Designing a minibinder against bacterial arsenate reductase

Target sequence: MSGQVTIYHNPRCGKSRDTLKLIEDKGISPAIVEYLKEPPSAAELTRILGLLGKRPAEILRKKEAAEAGIDPAGLDDDALIRAMVANPIVIERPIVVTDTKAALGRPPESVLAIL

Starting design: SIEFELLSLNPEQLARRLAELAENGEISKEEAFRLFRKMMREVSDDEEGRKEKREAYRIIRRRLGQ

All structures and outcomes here are computed by a model, and none has been measured.

The first variant carries M39L and E48R, and is expected to be a stronger binder than the starting design. In the binder's fourth helix, E48 sat near the like-charged target residue D18. Arginine forms a salt bridge there and rests against target G14, though it also approaches target R17. In the third helix, L39 loses most of methionine's contact with target R12, and a few contacts elsewhere lapse. Turning repulsion into attraction probably explains the gain, but neither change is tested alone. Both are kept.

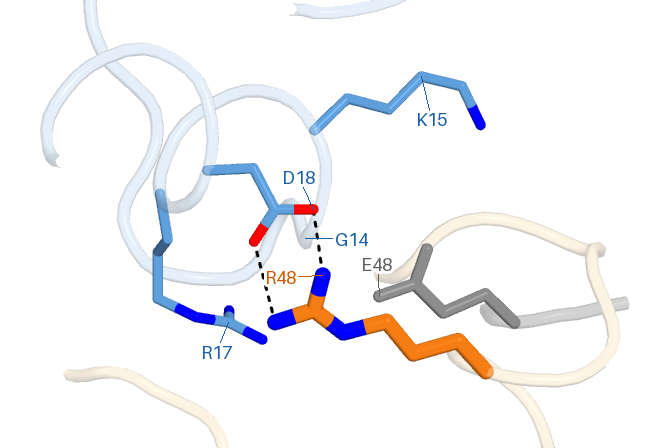
E48R near target G14, K15, R17 and D18, with the old side chain gray, the new one orange and target residues blue. The close-ups each come from a single predicted structure, whose polar contacts are dashed; some don't hold up in repeat predictions, and the text doesn't count them.

With F4R and L6F, predicted binding is much weaker than for the best design so far. In the binder's first helix, F4 lay against target K37 and L6 only grazed target R12. The model cannot place this variant reliably, so there are no new contacts to show which change is responsible.

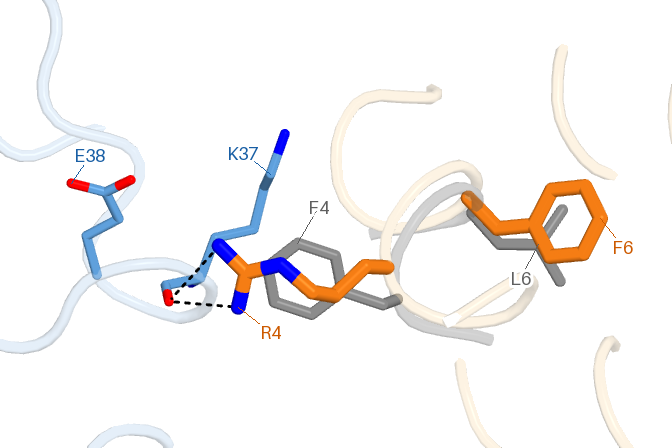
F4R and L6F with target K37 and E38.

S44A with R48M is strongly disfavored by the calculation. Binder S44, in the loop before the fourth helix, lightly touched target C13, G14 and R93. The new complex is uncertain, but methionine cannot keep R48's salt bridge to target D18, a plausible cost.

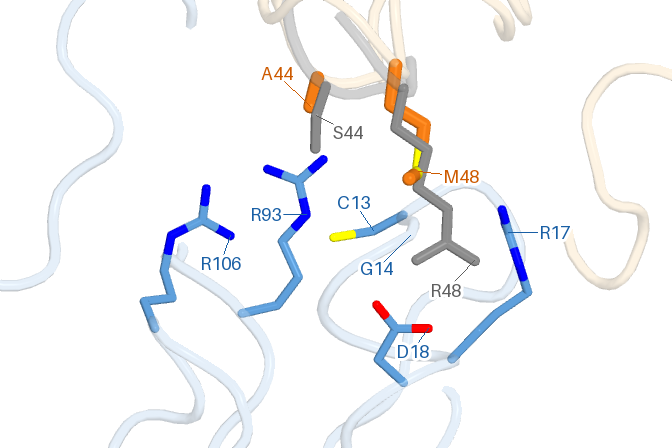
R48M and S44A beside target C13, G14, R17, D18, R93 and R106.

When S44Y is paired with E52I, the modelled interaction gets much weaker. No dependable pose emerges. Isoleucine removes the charge that linked the binder's fourth helix to target R17, and tyrosine may be too bulky for the serine's place.

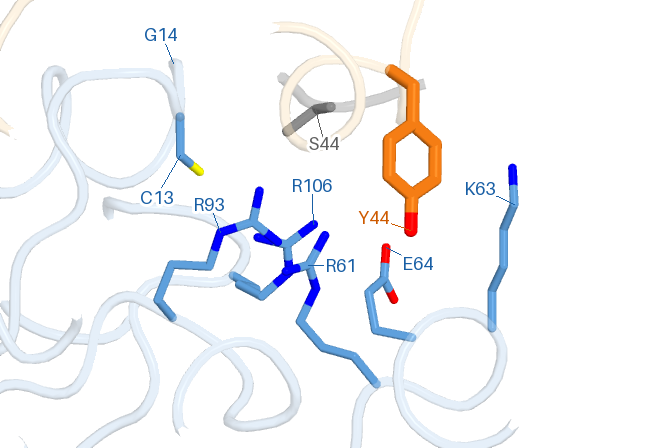
S44Y, laid onto the earlier design's pose, near target C13, G14, R61, R93 and R106.

The variant with L6F and L9P is expected to be a far weaker binder. Binder L9, just past the first helix, hydrogen-bonded to target R12 through its backbone. Proline restricts the backbone and could disturb that bond, although the placement is unreliable and L6F is also a suspect.

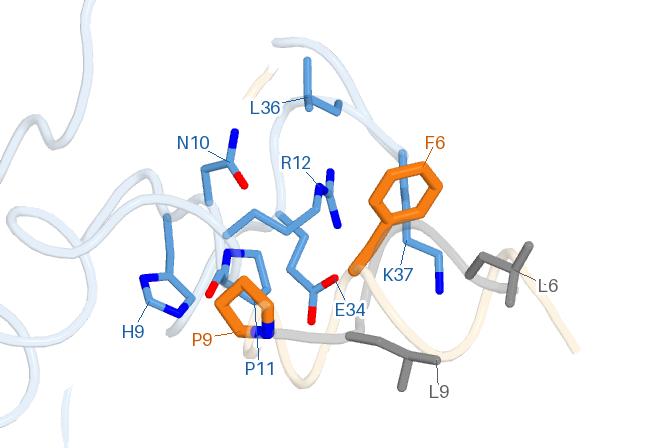
L9P and L6F, laid onto the earlier design's pose, near target P11, R12, E34 and K37.

L9V and V43I make predicted binding much weaker. Both binder loop residues met target R12, L9 by its backbone and V43 by nonpolar contact. That such conservative changes leave no trustworthy complex suggests a tight fit around this arginine.

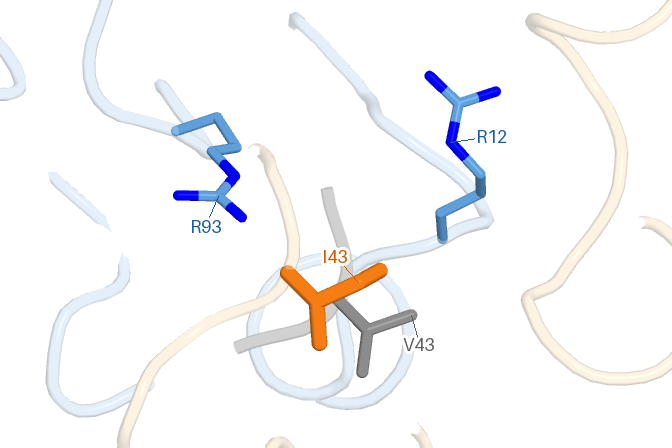
V43I with target R12 and R93.

The calculation strongly disfavors N10F with D46N. The binder's N10 only brushed target P11, R12 and R17, while its D46 formed a salt bridge with target K15. Either the added ring or the lost loop charge could explain why the model finds no convincing arrangement.

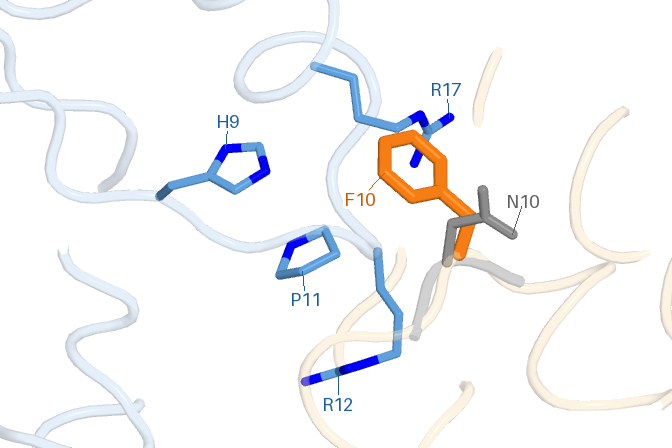
N10F, laid onto the earlier design's pose, beside target H9, P11, R12 and R17.

For S44W with E52Q, the modelled interaction is much weaker. Glutamine keeps the shape of binder E52 but cannot form its salt bridge to target R17, and tryptophan puts another large ring at position 44. The pose is too uncertain to separate these effects.

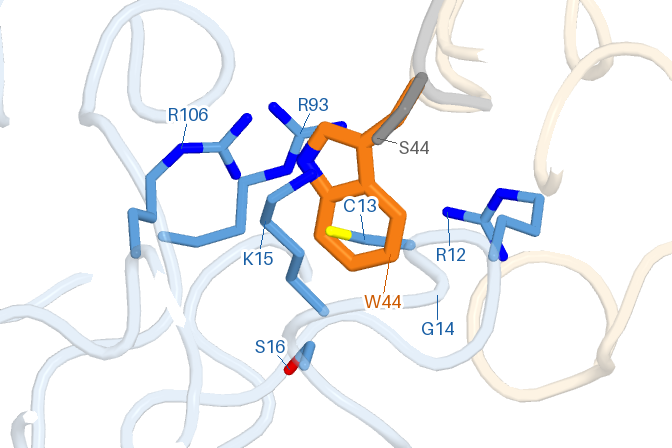
S44W, laid onto the earlier design's pose, near target C13, G14, K15, R93 and R106.

Combining S8R and R48L gives far weaker predicted binding. Binder S8, in the first helix, hydrogen-bonded to target E34 and K37, where a long cation may fit poorly. Leucine also gives up the salt bridge to target D18. Both explanations are tentative, as the variant has no reliable placement.

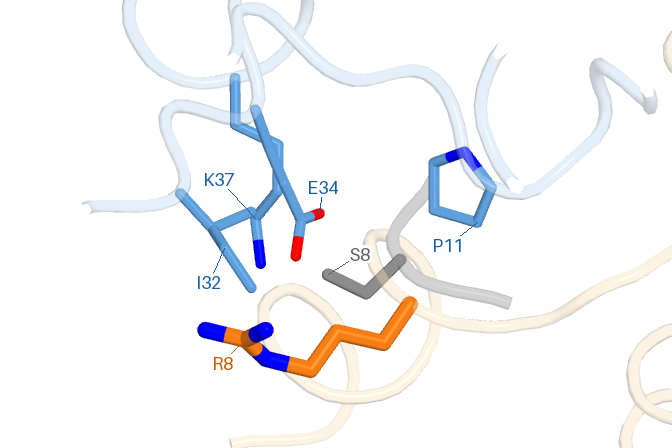
S8R, laid onto the earlier design's pose, with target P11, I32, E34 and K37.

F4Y with V43F is expected to bind much more weakly. Tyrosine adds a hydroxyl to the binder ring that lay on target K37, and phenylalanine greatly enlarges the residue against target R12. Crowding at R12 is plausible, but the model offers no firm structure to confirm it.

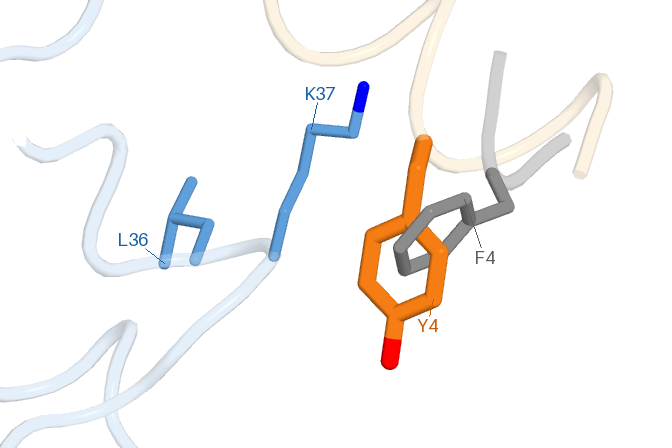
F4Y, laid onto the earlier design's pose, beside target L36 and K37.

F4R with S44D is strongly favored by the calculation. Where serine made only light contact, binder D44 forms salt bridges with target R93 and R106, as suits a short carboxylate facing arginines. Binder R4 still lies against target K37 despite their like charges, and adds a hydrogen bond to its backbone and a salt bridge to target E38. Either change may contribute, and both enter the best design so far. The earlier loss with F4R now points toward its partner, L6F.

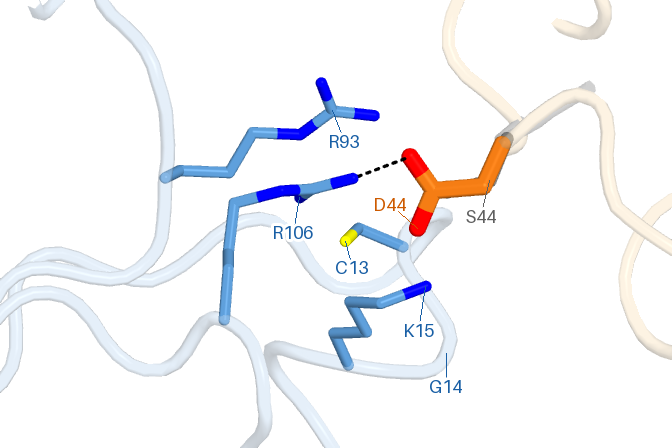
S44D among target C13, G14, K15, R93 and R106.

Adding N10T and K53V makes the modelled interaction stronger. Like asparagine, binder T10 only skims target P11, R12 and R17, and position 53 in the fourth helix has no lasting target contact before or after. Binder R41 gains a salt bridge to target E67, but the changed residues' own contacts do not explain the result. Both changes carry forward.

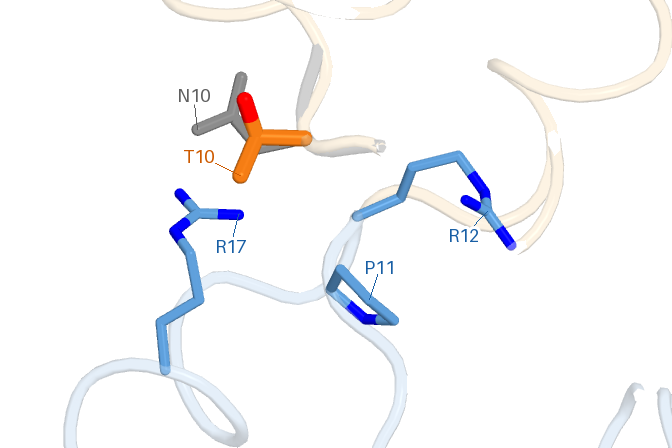
N10T next to target P11, R12 and R17.

With L6F and E42Q, predicted binding becomes much weaker. In the binder's third helix, E42 formed a salt bridge with target R12 and a hydrogen bond with target N10. Q42 loses both and hydrogen-bonds to R12 instead, keeping its contact with target R12 and I89 and its backbone bond to target R93. Binder F6 retains leucine's backbone bond to R12, so its contacts reveal no fault.

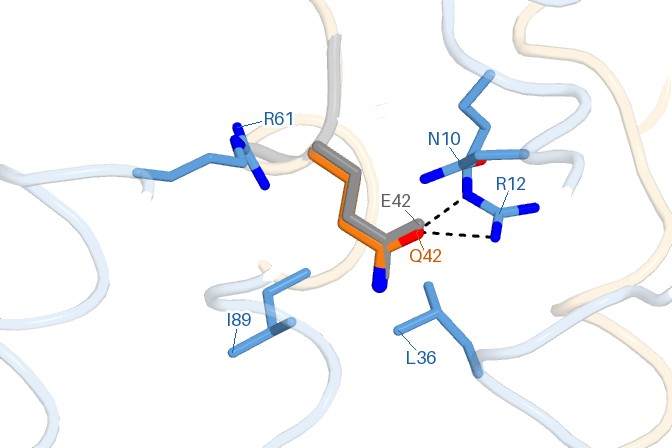
E42Q with target N10, R12, L36, R61 and I89.

E42Q with Y57T leaves predicted binding about the same, and the best design so far stands. Here binder Q42 hydrogen-bonds to both target N10 and R12, which may offset the lost salt bridge. Position 57 in the fourth helix makes no persistent target contact with either residue. The comparison suggests that L6F drove the previous loss.

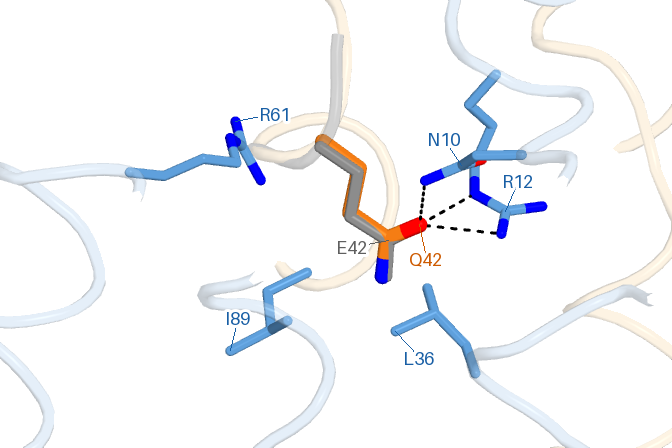
E42Q beside target N10, R12, L36, R61 and I89.

The pairing of E42Y and D44E is strongly disfavored by the calculation. Tyrosine puts a bulky ring where binder E42 fitted against target R12 and I89, and glutamate lengthens the acid facing target R93 and R106. The complex is too poorly defined to assign the cost.

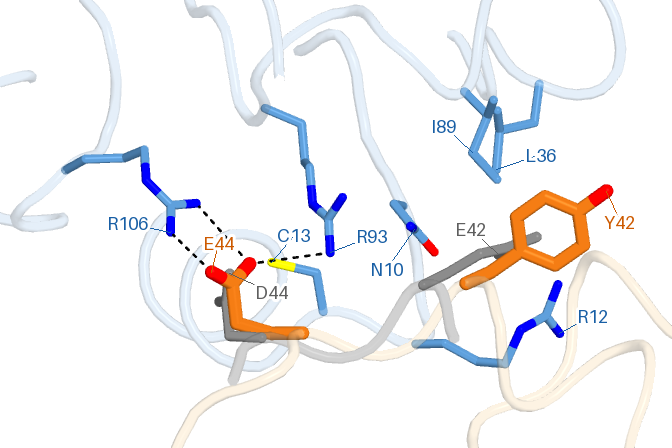
E42Y and D44E near target N10, R12, I89, R93 and R106.

A variant bearing S8M and E52Q is expected to be a much weaker binder. Methionine lacks serine's hydroxyl for bonding to target E34 and K37, and glutamine again removes the salt bridge to target R17. Either loss could matter, and the model settles on no credible pose.

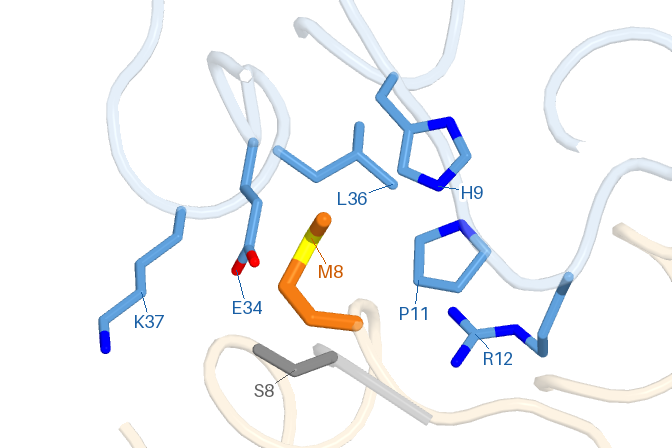
S8M near target P11, R12, E34, L36 and K37.

Under N24S and E42Q, the modelled interaction is essentially unchanged, and neither change is kept. Position 24 in the binder's second helix has no regular target contact either way. Binder Q42 again hydrogen-bonds to target N10 and R12, supporting the inference that this position can do without its charge.

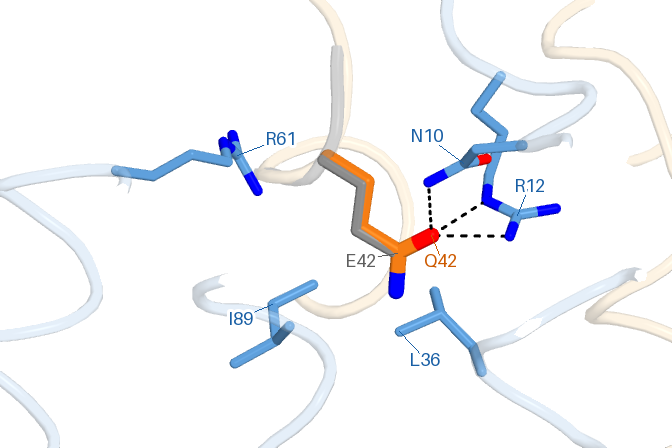
E42Q among target N10, R12, L36, R61 and I89.

L7W with D44E makes predicted binding far weaker. In the binder's first helix, W7 keeps leucine's backbone bond to target R12 and its contact with target K37. Binder E44 still pairs with target R93 and R106 but comes near the like-charged target E92. Binder R4 loses its contact and hydrogen bond with K37, and binder E42 its bond to target N10, while binder L39 and E42 gain contact with target R12 and L36, respectively. The larger side chains may shift the interface unfavorably.

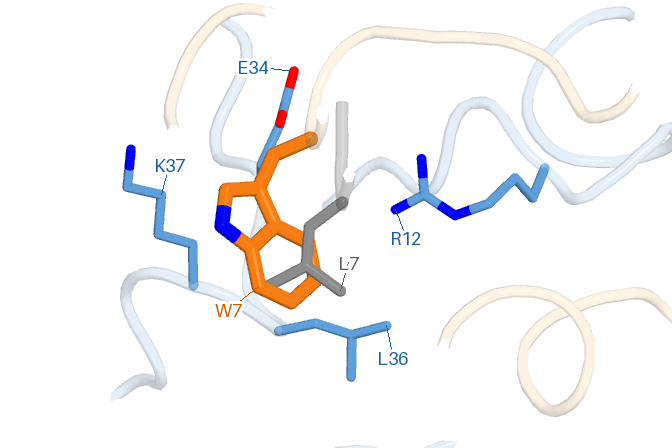
L7W with target R12, E34, L36 and K37.

The best design overall carries F4R, N10T, M39L, S44D, E48R and K53V. Its interface is modelled with confidence, and its predicted binding is much stronger than that of the starting design.

Final design: SIERELLSLTPEQLARRLAELAENGEISKEEAFRLFRKLMREVDDDERGRKEVREAYRIIRRRLGQ

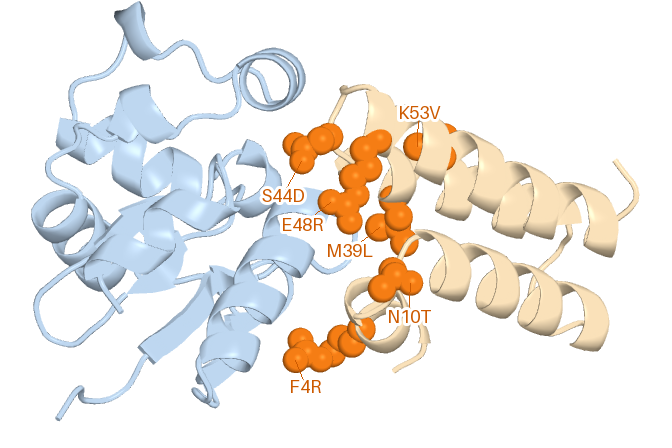
The final complex, with the target pale blue, the binder pale orange and side chains that differ from the start as orange spheres.

The predictions favor a binder that surrounds target R12, using backbone hydrogen bonds from L6, L7 and L9 and side-chain contact from P11, E42 and V43. Binder position 42 accepts glutamate or glutamine, and the small polar S8 suits target E34 and K37. Around this core, the calculation favors complementary charges: binder D44 for target R93 and R106, D46 for target K15, E52 for target R17, and arginines at binder positions 4, 41 and 48 for target E38, E67 and D18.

Predicted binding is weaker in variants that enlarge binder positions 6, 7, 8 or 43, replace L9, put an aromatic ring at 10, 42 or 44, lengthen D44, or neutralize 46, 48 or 52. Because every change came with a partner, these are cautions about combinations, with the clearest individual case against L6F.